# Mutating a nanobody against a bacterial plasmid stabilization protein

Target, a bacterial plasmid stabilization protein: MPAYKVSITSAAERDIDESVKYICRDNTAAADKWLREILDRIAFLEKFPARAPRIPEFSAVGEDYRHLVFRNHRIVFRIKGKAVIVMRVVHSARLLELDEHRE

Starting nanobody: QVQLQESGGGLVQAGGSLRLSCAASEHSFRFRPLGWFRQAPGKEREFVAAISRSGSSTYYADSVKGRFTISRDNAKRTQYLQMSSLKPEDTAVYYCAANRYVTNYFEEEDFAYWGQGTQVTVSS

Structure prediction before any mutation:
């Protein structure tokens, strides 16, 4: 079973940190649990990342972008060779915006 | 950008103990596996220990198994290396490192962020 190397962009790291800070205002233990679980789900993309649905084609995004929803957040990631690159982690009700200038 | 700072190095007698700390300046520390490497004079840098993102899994070079313990405190953005039963061959500069990936890949090339190093000297 092929394993993918999974990384997170700076933008996705900031997204996660913002969600942790938001949850932490009400419940520090809930924020910690959420963080552990979201990161575990992201790490699991080393297995079968292509099972997640593709984001509908749009000329601005163009590549093999996929998404899944977990704990009321949308994890947006791209598959490139044997790499999975998590691009954004946004609240599932928010508009998706991809920032190609982020590393 | 992850900036890492080691502390706790120094001179210790053989058989003694020392605890190294590594603090991170940014939140991204907790998203990634962490490690310790060391470099003795005239030798290549070598793997010492690594710890998974959650802290649930730890890995050690054979030369330090049973003597060194890696741990992390994600709330404090710090990892630790507890060194016991120290030997003169443990003398080296010790480097804290953070992985570019969130998954457990522990080759030296998988670590993208490095501290400046802290000297550990074990006298006989």

The site comprised a target strand (Lys5 to Ile8) and neighbouring helical surfaces, where hydrophobic Ile16, Leu35, Leu39 and Ile42 lay among acidic Glu13, Asp17, Asp40 and Glu46. The nanobody's CDR3 loop ran along the strand, while CDR1 and CDR2 met the helices.

Every structure and binding outcome here came from prediction, not measurement. Each step mutated the parent, meaning the best nanobody so far. Residues are numbered sequentially along each chain, without an antibody scheme.

## Step 1: Position 101

Tyr101→Trp, in CDR3, left predicted binding about the same, and the parent was kept. Either ring lay against target Lys5, Val6 and Ser7. The larger indole reached nothing new, and binder Tyr105 lost its hydrogen bond to the backbone of target Tyr4.

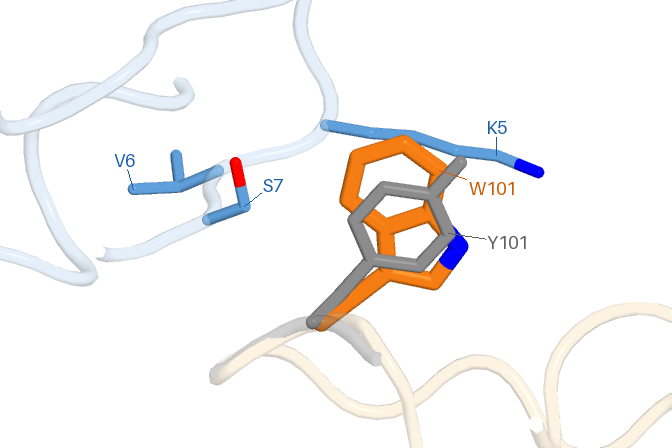
Tyr101→Trp beside target Lys5, Val6 and Ser7, with the old side chain gray, the new one orange and target residues blue. The close-ups each come from a single predicted structure, whose polar contacts are dashed; the text goes by what most predictions agree on, which may be fewer bonds.

## Step 2: Position 102

Val102→Phe, in CDR3, was predicted to weaken binding and was dropped. Valine had touched target Val6, Ile8 and Ala43. Phenylalanine kept the backbone hydrogen bond to Val6 but traded packing there for Leu39 and Ile42. Binder Phe31 lost contact with target Glu13 and Ile16, suggesting that the bulk disturbed neighbouring packing.

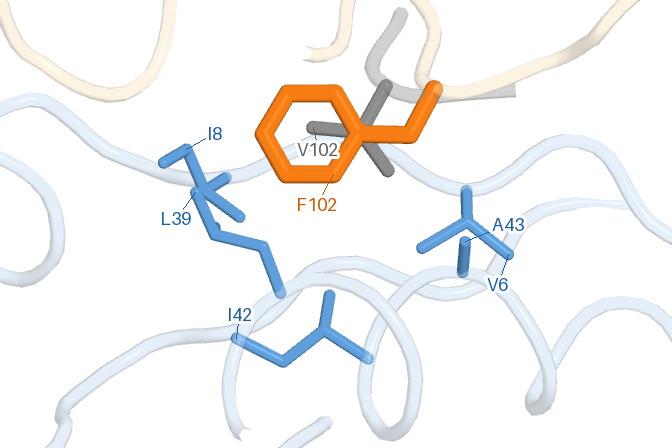
Val102→Phe among target Val6, Ile8, Leu39, Ile42 and Ala43.

## Step 3: Position 103

Thr103→Leu, in CDR3, brought a large predicted loss and was discarded. Threonine had fitted against target Val6, Ala43 and Glu46, whereas the mutant could not be placed reliably. Leucine may have been too large for this partly polar spot.

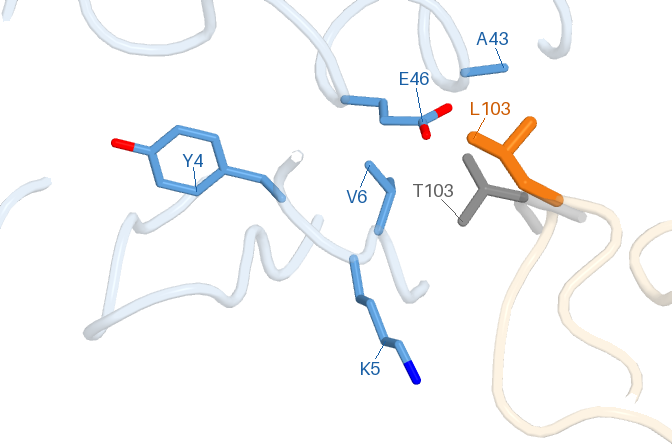
Thr103→Leu near target Val6, Ala43 and Glu46.

## Step 4: Positions 28, 32 and 110

Ser28→Arg and Arg32→Tyr in CDR1, with Asp110→Glu in CDR3, made little predicted difference, so the parent stayed. Arg28 formed a salt bridge with target Glu13, which serine had only grazed, while Tyr32 replaced a salt bridge to that glutamate with a hydrogen bond. Glu110 preserved the pairing with target Lys5. Both target charges thus kept a partner, perhaps explaining the even result.

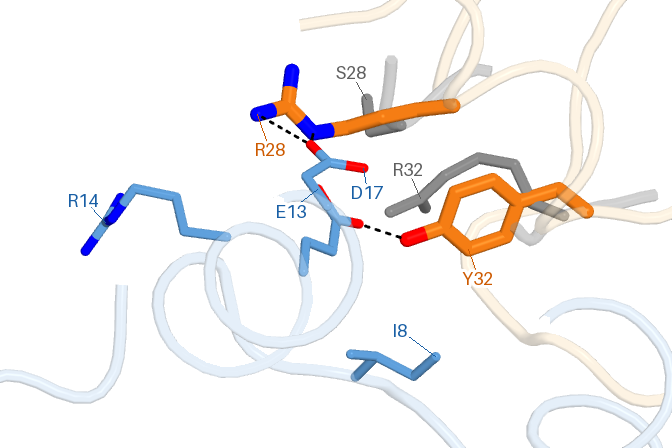
Ser28→Arg and Arg32→Tyr near target Glu13, Arg14 and Asp17.

## Step 5: Positions 53, 101 and 103

With Arg53→Lys in CDR2, Tyr101→Leu and Thr103→Arg, the modelled interaction became much weaker, and none was kept. In the parent, Arg53 had rested on target Leu39 and paired with Asp40, while binder Tyr101 and Thr103 met the strand. No dependable complex emerged for the mutant, so the loss could not be traced to one change.

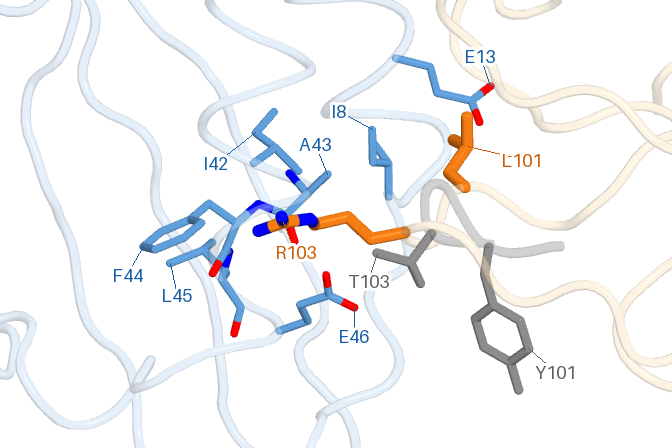
Tyr101→Leu and Thr103→Arg laid onto the parent's pose, near target Ile8, Glu13, Ala43 and Glu46.

## Step 6: Positions 30, 102 and 103

Arg30→Lys in CDR1, Val102→Ile and Thr103→Asp were together expected to hurt and were set aside. Lys30 lost arginine's salt bridge to target Asp17. Ile102 added contact with target Ile42, but Asp103 put a negative charge beside target Glu46. Repulsion and the missing bridge plausibly outweighed any extra packing.

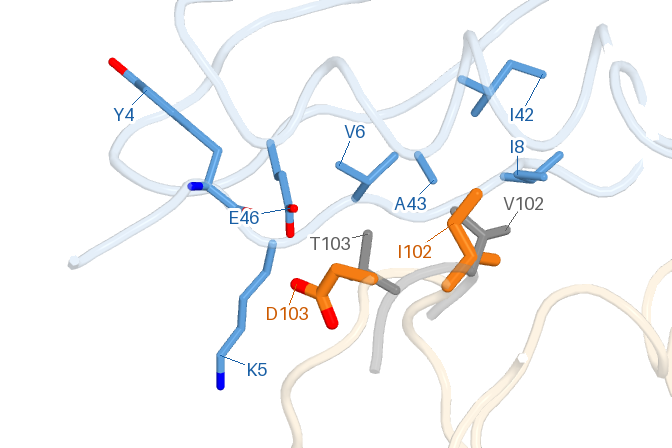
Val102→Ile and Thr103→Asp near target Val6, Ile42 and Glu46.

## Step 7: Position 31

Phe31→His, in CDR1, gave a predicted loss, and phenylalanine stayed. Histidine still touched target Glu13 and Leu39 but no longer Ile16. Its more polar ring probably suited this largely hydrophobic patch less well.

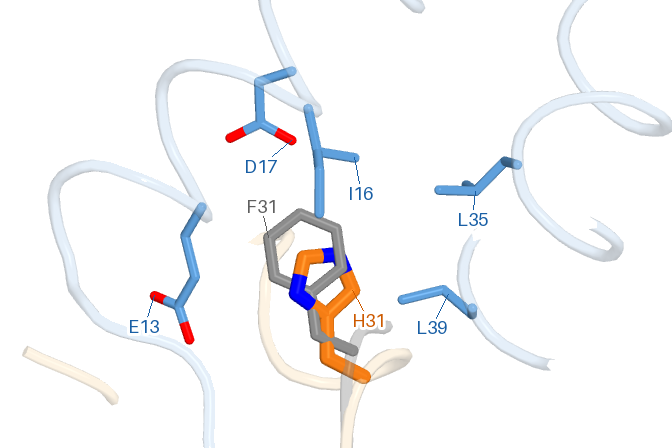
Phe31→His beside target Glu13, Ile16 and Leu39.

## Step 8: Positions 32, 101 and 105

Combining Arg32→Lys, Tyr101→Phe and Tyr105→Phe weakened the modelled interaction, leaving the parent in place. Lys32 still paired with target Glu13, and Phe101 still covered the strand. Lacking a hydroxyl, Phe105 in CDR3 leaned on target Tyr4 instead of hydrogen bonding to its backbone. Binder His27 also lost contact with target Asp17, but no single cause was isolated.

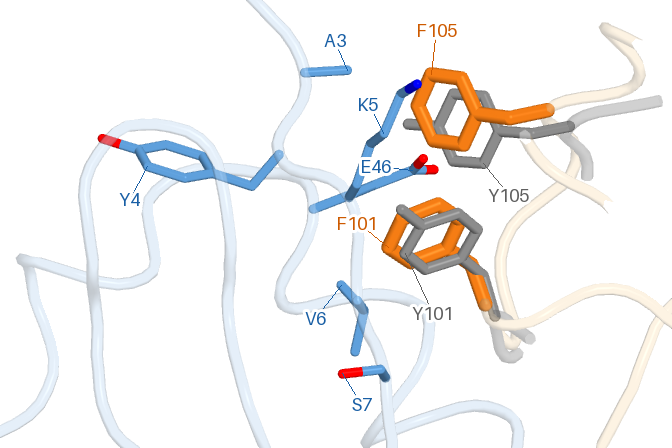
Tyr101→Phe and Tyr105→Phe along target Tyr4 to Ser7.

## Step 9: Positions 27, 53 and 102

His27→Lys in CDR1, Arg53→Tyr and Val102→Ser were predicted to weaken binding greatly and were rejected. Lys27 stayed against target Asp17, but Tyr53 gave up the salt bridge to target Asp40. Ser102 moved its backbone hydrogen bond from target Val6 to Ile8 and also bonded to Glu13. Its CDR3 neighbours lost packing, suggesting that the loop had slipped along the strand.

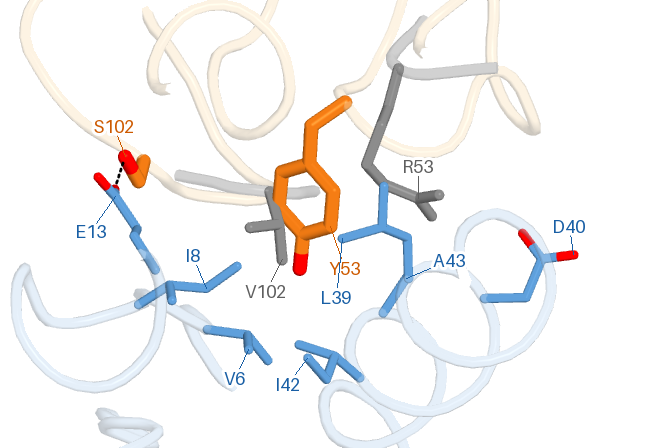
Arg53→Tyr and Val102→Ser near target Val6, Ile8, Glu13 and Asp40.

## Step 10: Position 31

After Phe31→Leu, predicted binding was essentially unchanged, and the parent was retained. The nanobody shifted, and leucine touched target Leu39 and Ile42, leaving Glu13 and Ile16. New contacts from binder His27 to target Ile16, Val20 and Leu35 may have offset the loss of binder Arg53's salt bridge.

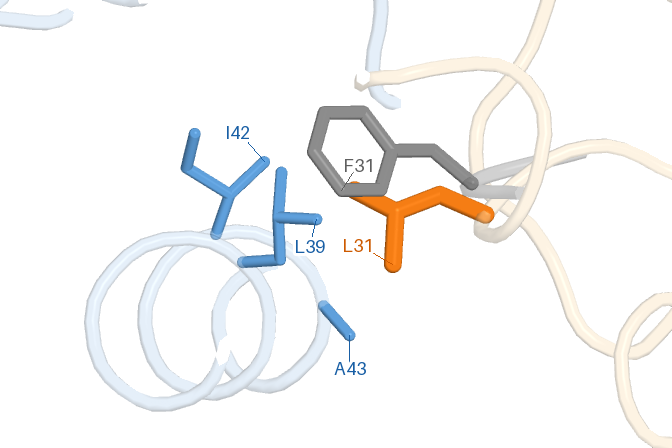
Phe31→Leu near target Leu39, Ile42 and Ala43, with the parent laid onto the new pose.

## Step 11: Positions 31, 102 and 105

Phe31→Trp, Val102→Ile and Tyr105→Thr were predicted to strengthen binding, and this variant became the parent. Trp31 lay against target Arg36 and Leu39. Ile102 kept valine's contacts and added target Ile42, while Thr105 still touched target Lys5 but lost the bond to Tyr4.

Elsewhere, binder Arg30 now paired with target Asp32, and binder Thr103 hydrogen bonded to the backbone of target Val6. Fuller hydrophobic packing may have helped, although the credit belonged to the three mutations together.

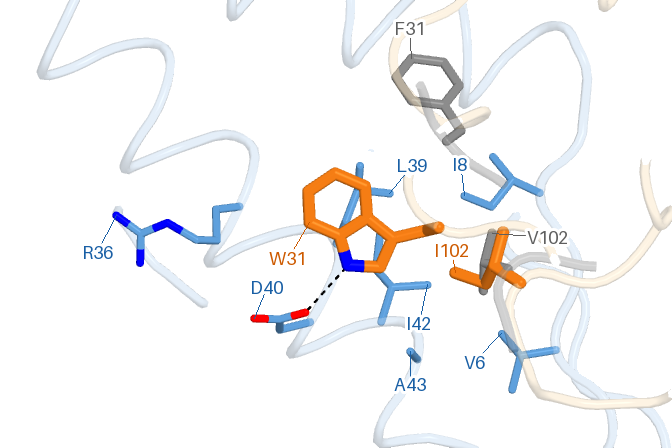
Val102→Ile and Phe31→Trp near target Val6, Arg36, Leu39 and Ile42.

## Step 12: Positions 30, 101 and 105

Arg30→His, Tyr101→Asp and Thr105→Arg produced a steep predicted loss and were not adopted. They replaced the arginine paired with target Asp32 and two side chains resting on target Lys5. Without a trustworthy model of the mutant complex, its contacts could not explain the result.

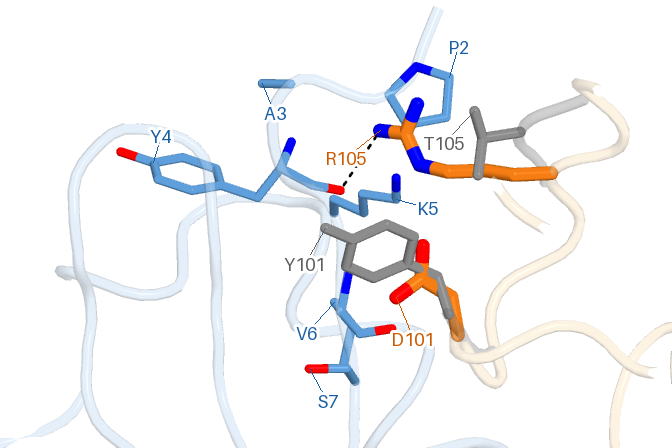
Tyr101→Asp and Thr105→Arg along target Pro2 to Ser7.

## Step 13: Position 101

Tyr101→Asp alone was also expected to hurt badly, so tyrosine remained. The binding position was again uncertain. Although aspartate might seem a natural partner for target Lys5, the surface from Lys5 to Ser7 apparently favored a broad ring, consistent with its tolerance of tryptophan.

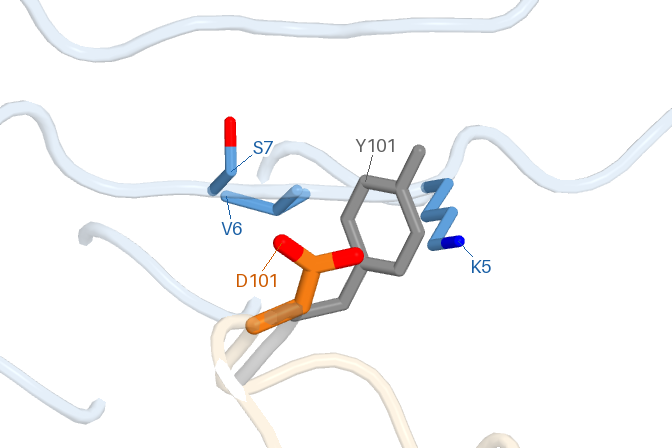
Tyr101→Asp beside target Lys5, Val6 and Ser7.

## Step 14: Position 110

Asp110→Gln made the modelled interaction far weaker and was discarded. The neutral amide only brushed target Lys5, where aspartate had formed a salt bridge, and binder Thr103 lost contact with target Ala43. Since glutamate had been tolerated in step 4, negative charge was probably what mattered.

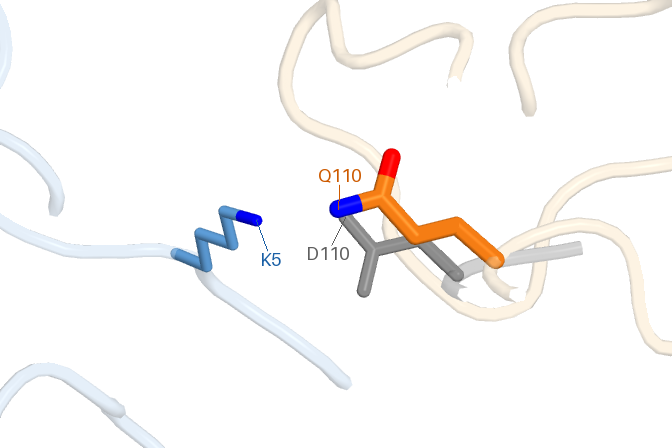
Asp110→Gln beside target Lys5.

## Step 15: Position 32

Arg32→Tyr yielded a predicted gain and was carried forward. A hydrogen bond replaced the salt bridge to target Glu13, while binder Trp31 gained contact with target Glu13 and Asp17. Tyrosine may have helped its neighbour settle against the helix. In step 4, with other mutations and another parent, no benefit had shown.

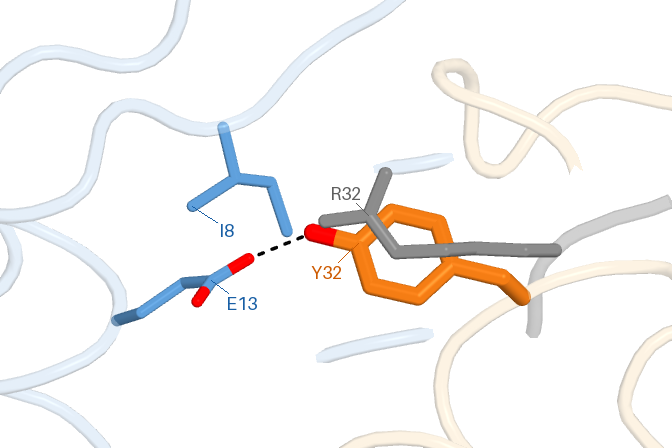
Arg32→Tyr near target Ile8 and Glu13.

## Step 16: Position 28

Ser28→Asn was expected to help and was adopted. The longer side chain hydrogen bonded to target Glu13, which serine had scarcely reached, a likely source of the gain. Binder Ile102 also exchanged contact with target Ile8 for Leu39.

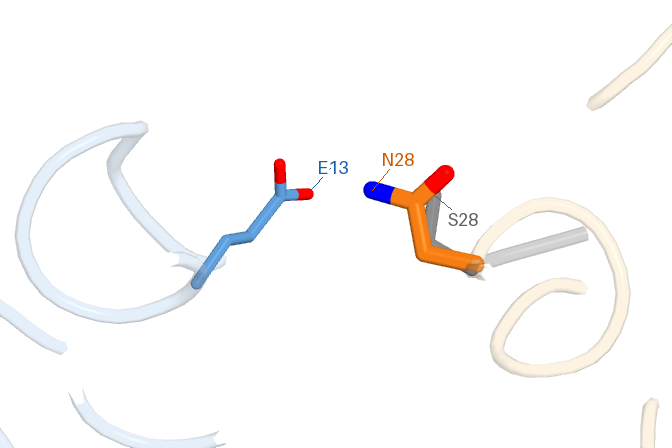
Ser28→Asn beside target Glu13.

## What this target wants from a binder

The best design carried Ser28→Asn, Phe31→Trp, Arg32→Tyr, Val102→Ile and Tyr105→Thr. Its predicted binding was far stronger than the starting nanobody's, and its interface was modelled with confidence.

Final nanobody: QVQLQESGGGLVQAGGSLRLSCAASEHNFRWYPLGWFRQAPGKEREFVAAISRSGSSTYYADSVKGRFTISRDNAKRTQYLQMSSLKPEDTAVYYCAANRYITNTFEEEDFAYWGQGTQVTVSS

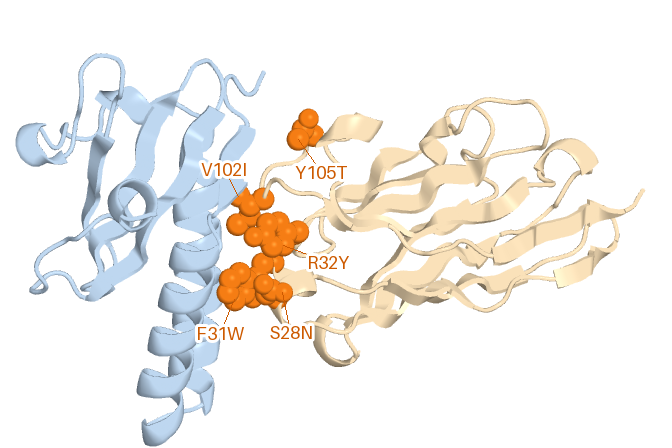
The final complex, with the target pale blue, the binder pale orange and side chains that differ from the start as orange spheres.

Along the strand, the predictions favored an aromatic ring at binder position 101, a medium, branched hydrophobe at 102 and threonine at 103, the last two hydrogen bonding to the backbone of target Val6. They also favored an acid at binder position 110, facing target Lys5.

On the helices, they favored a hydrophobic residue at binder position 31 over target Leu39, and neutral hydrogen bond donors at binder positions 28 and 32 around target Glu13. Binder Arg53 paired with target Asp40, though it was never mutated alone.

The predictions argued against aspartate at binder position 101, a bulky ring at 102, leucine at 103, histidine at 31 and loss of charge at 110. Serine at 102 and charged residues at 103 also looked unfavorable, but were tried only in combinations.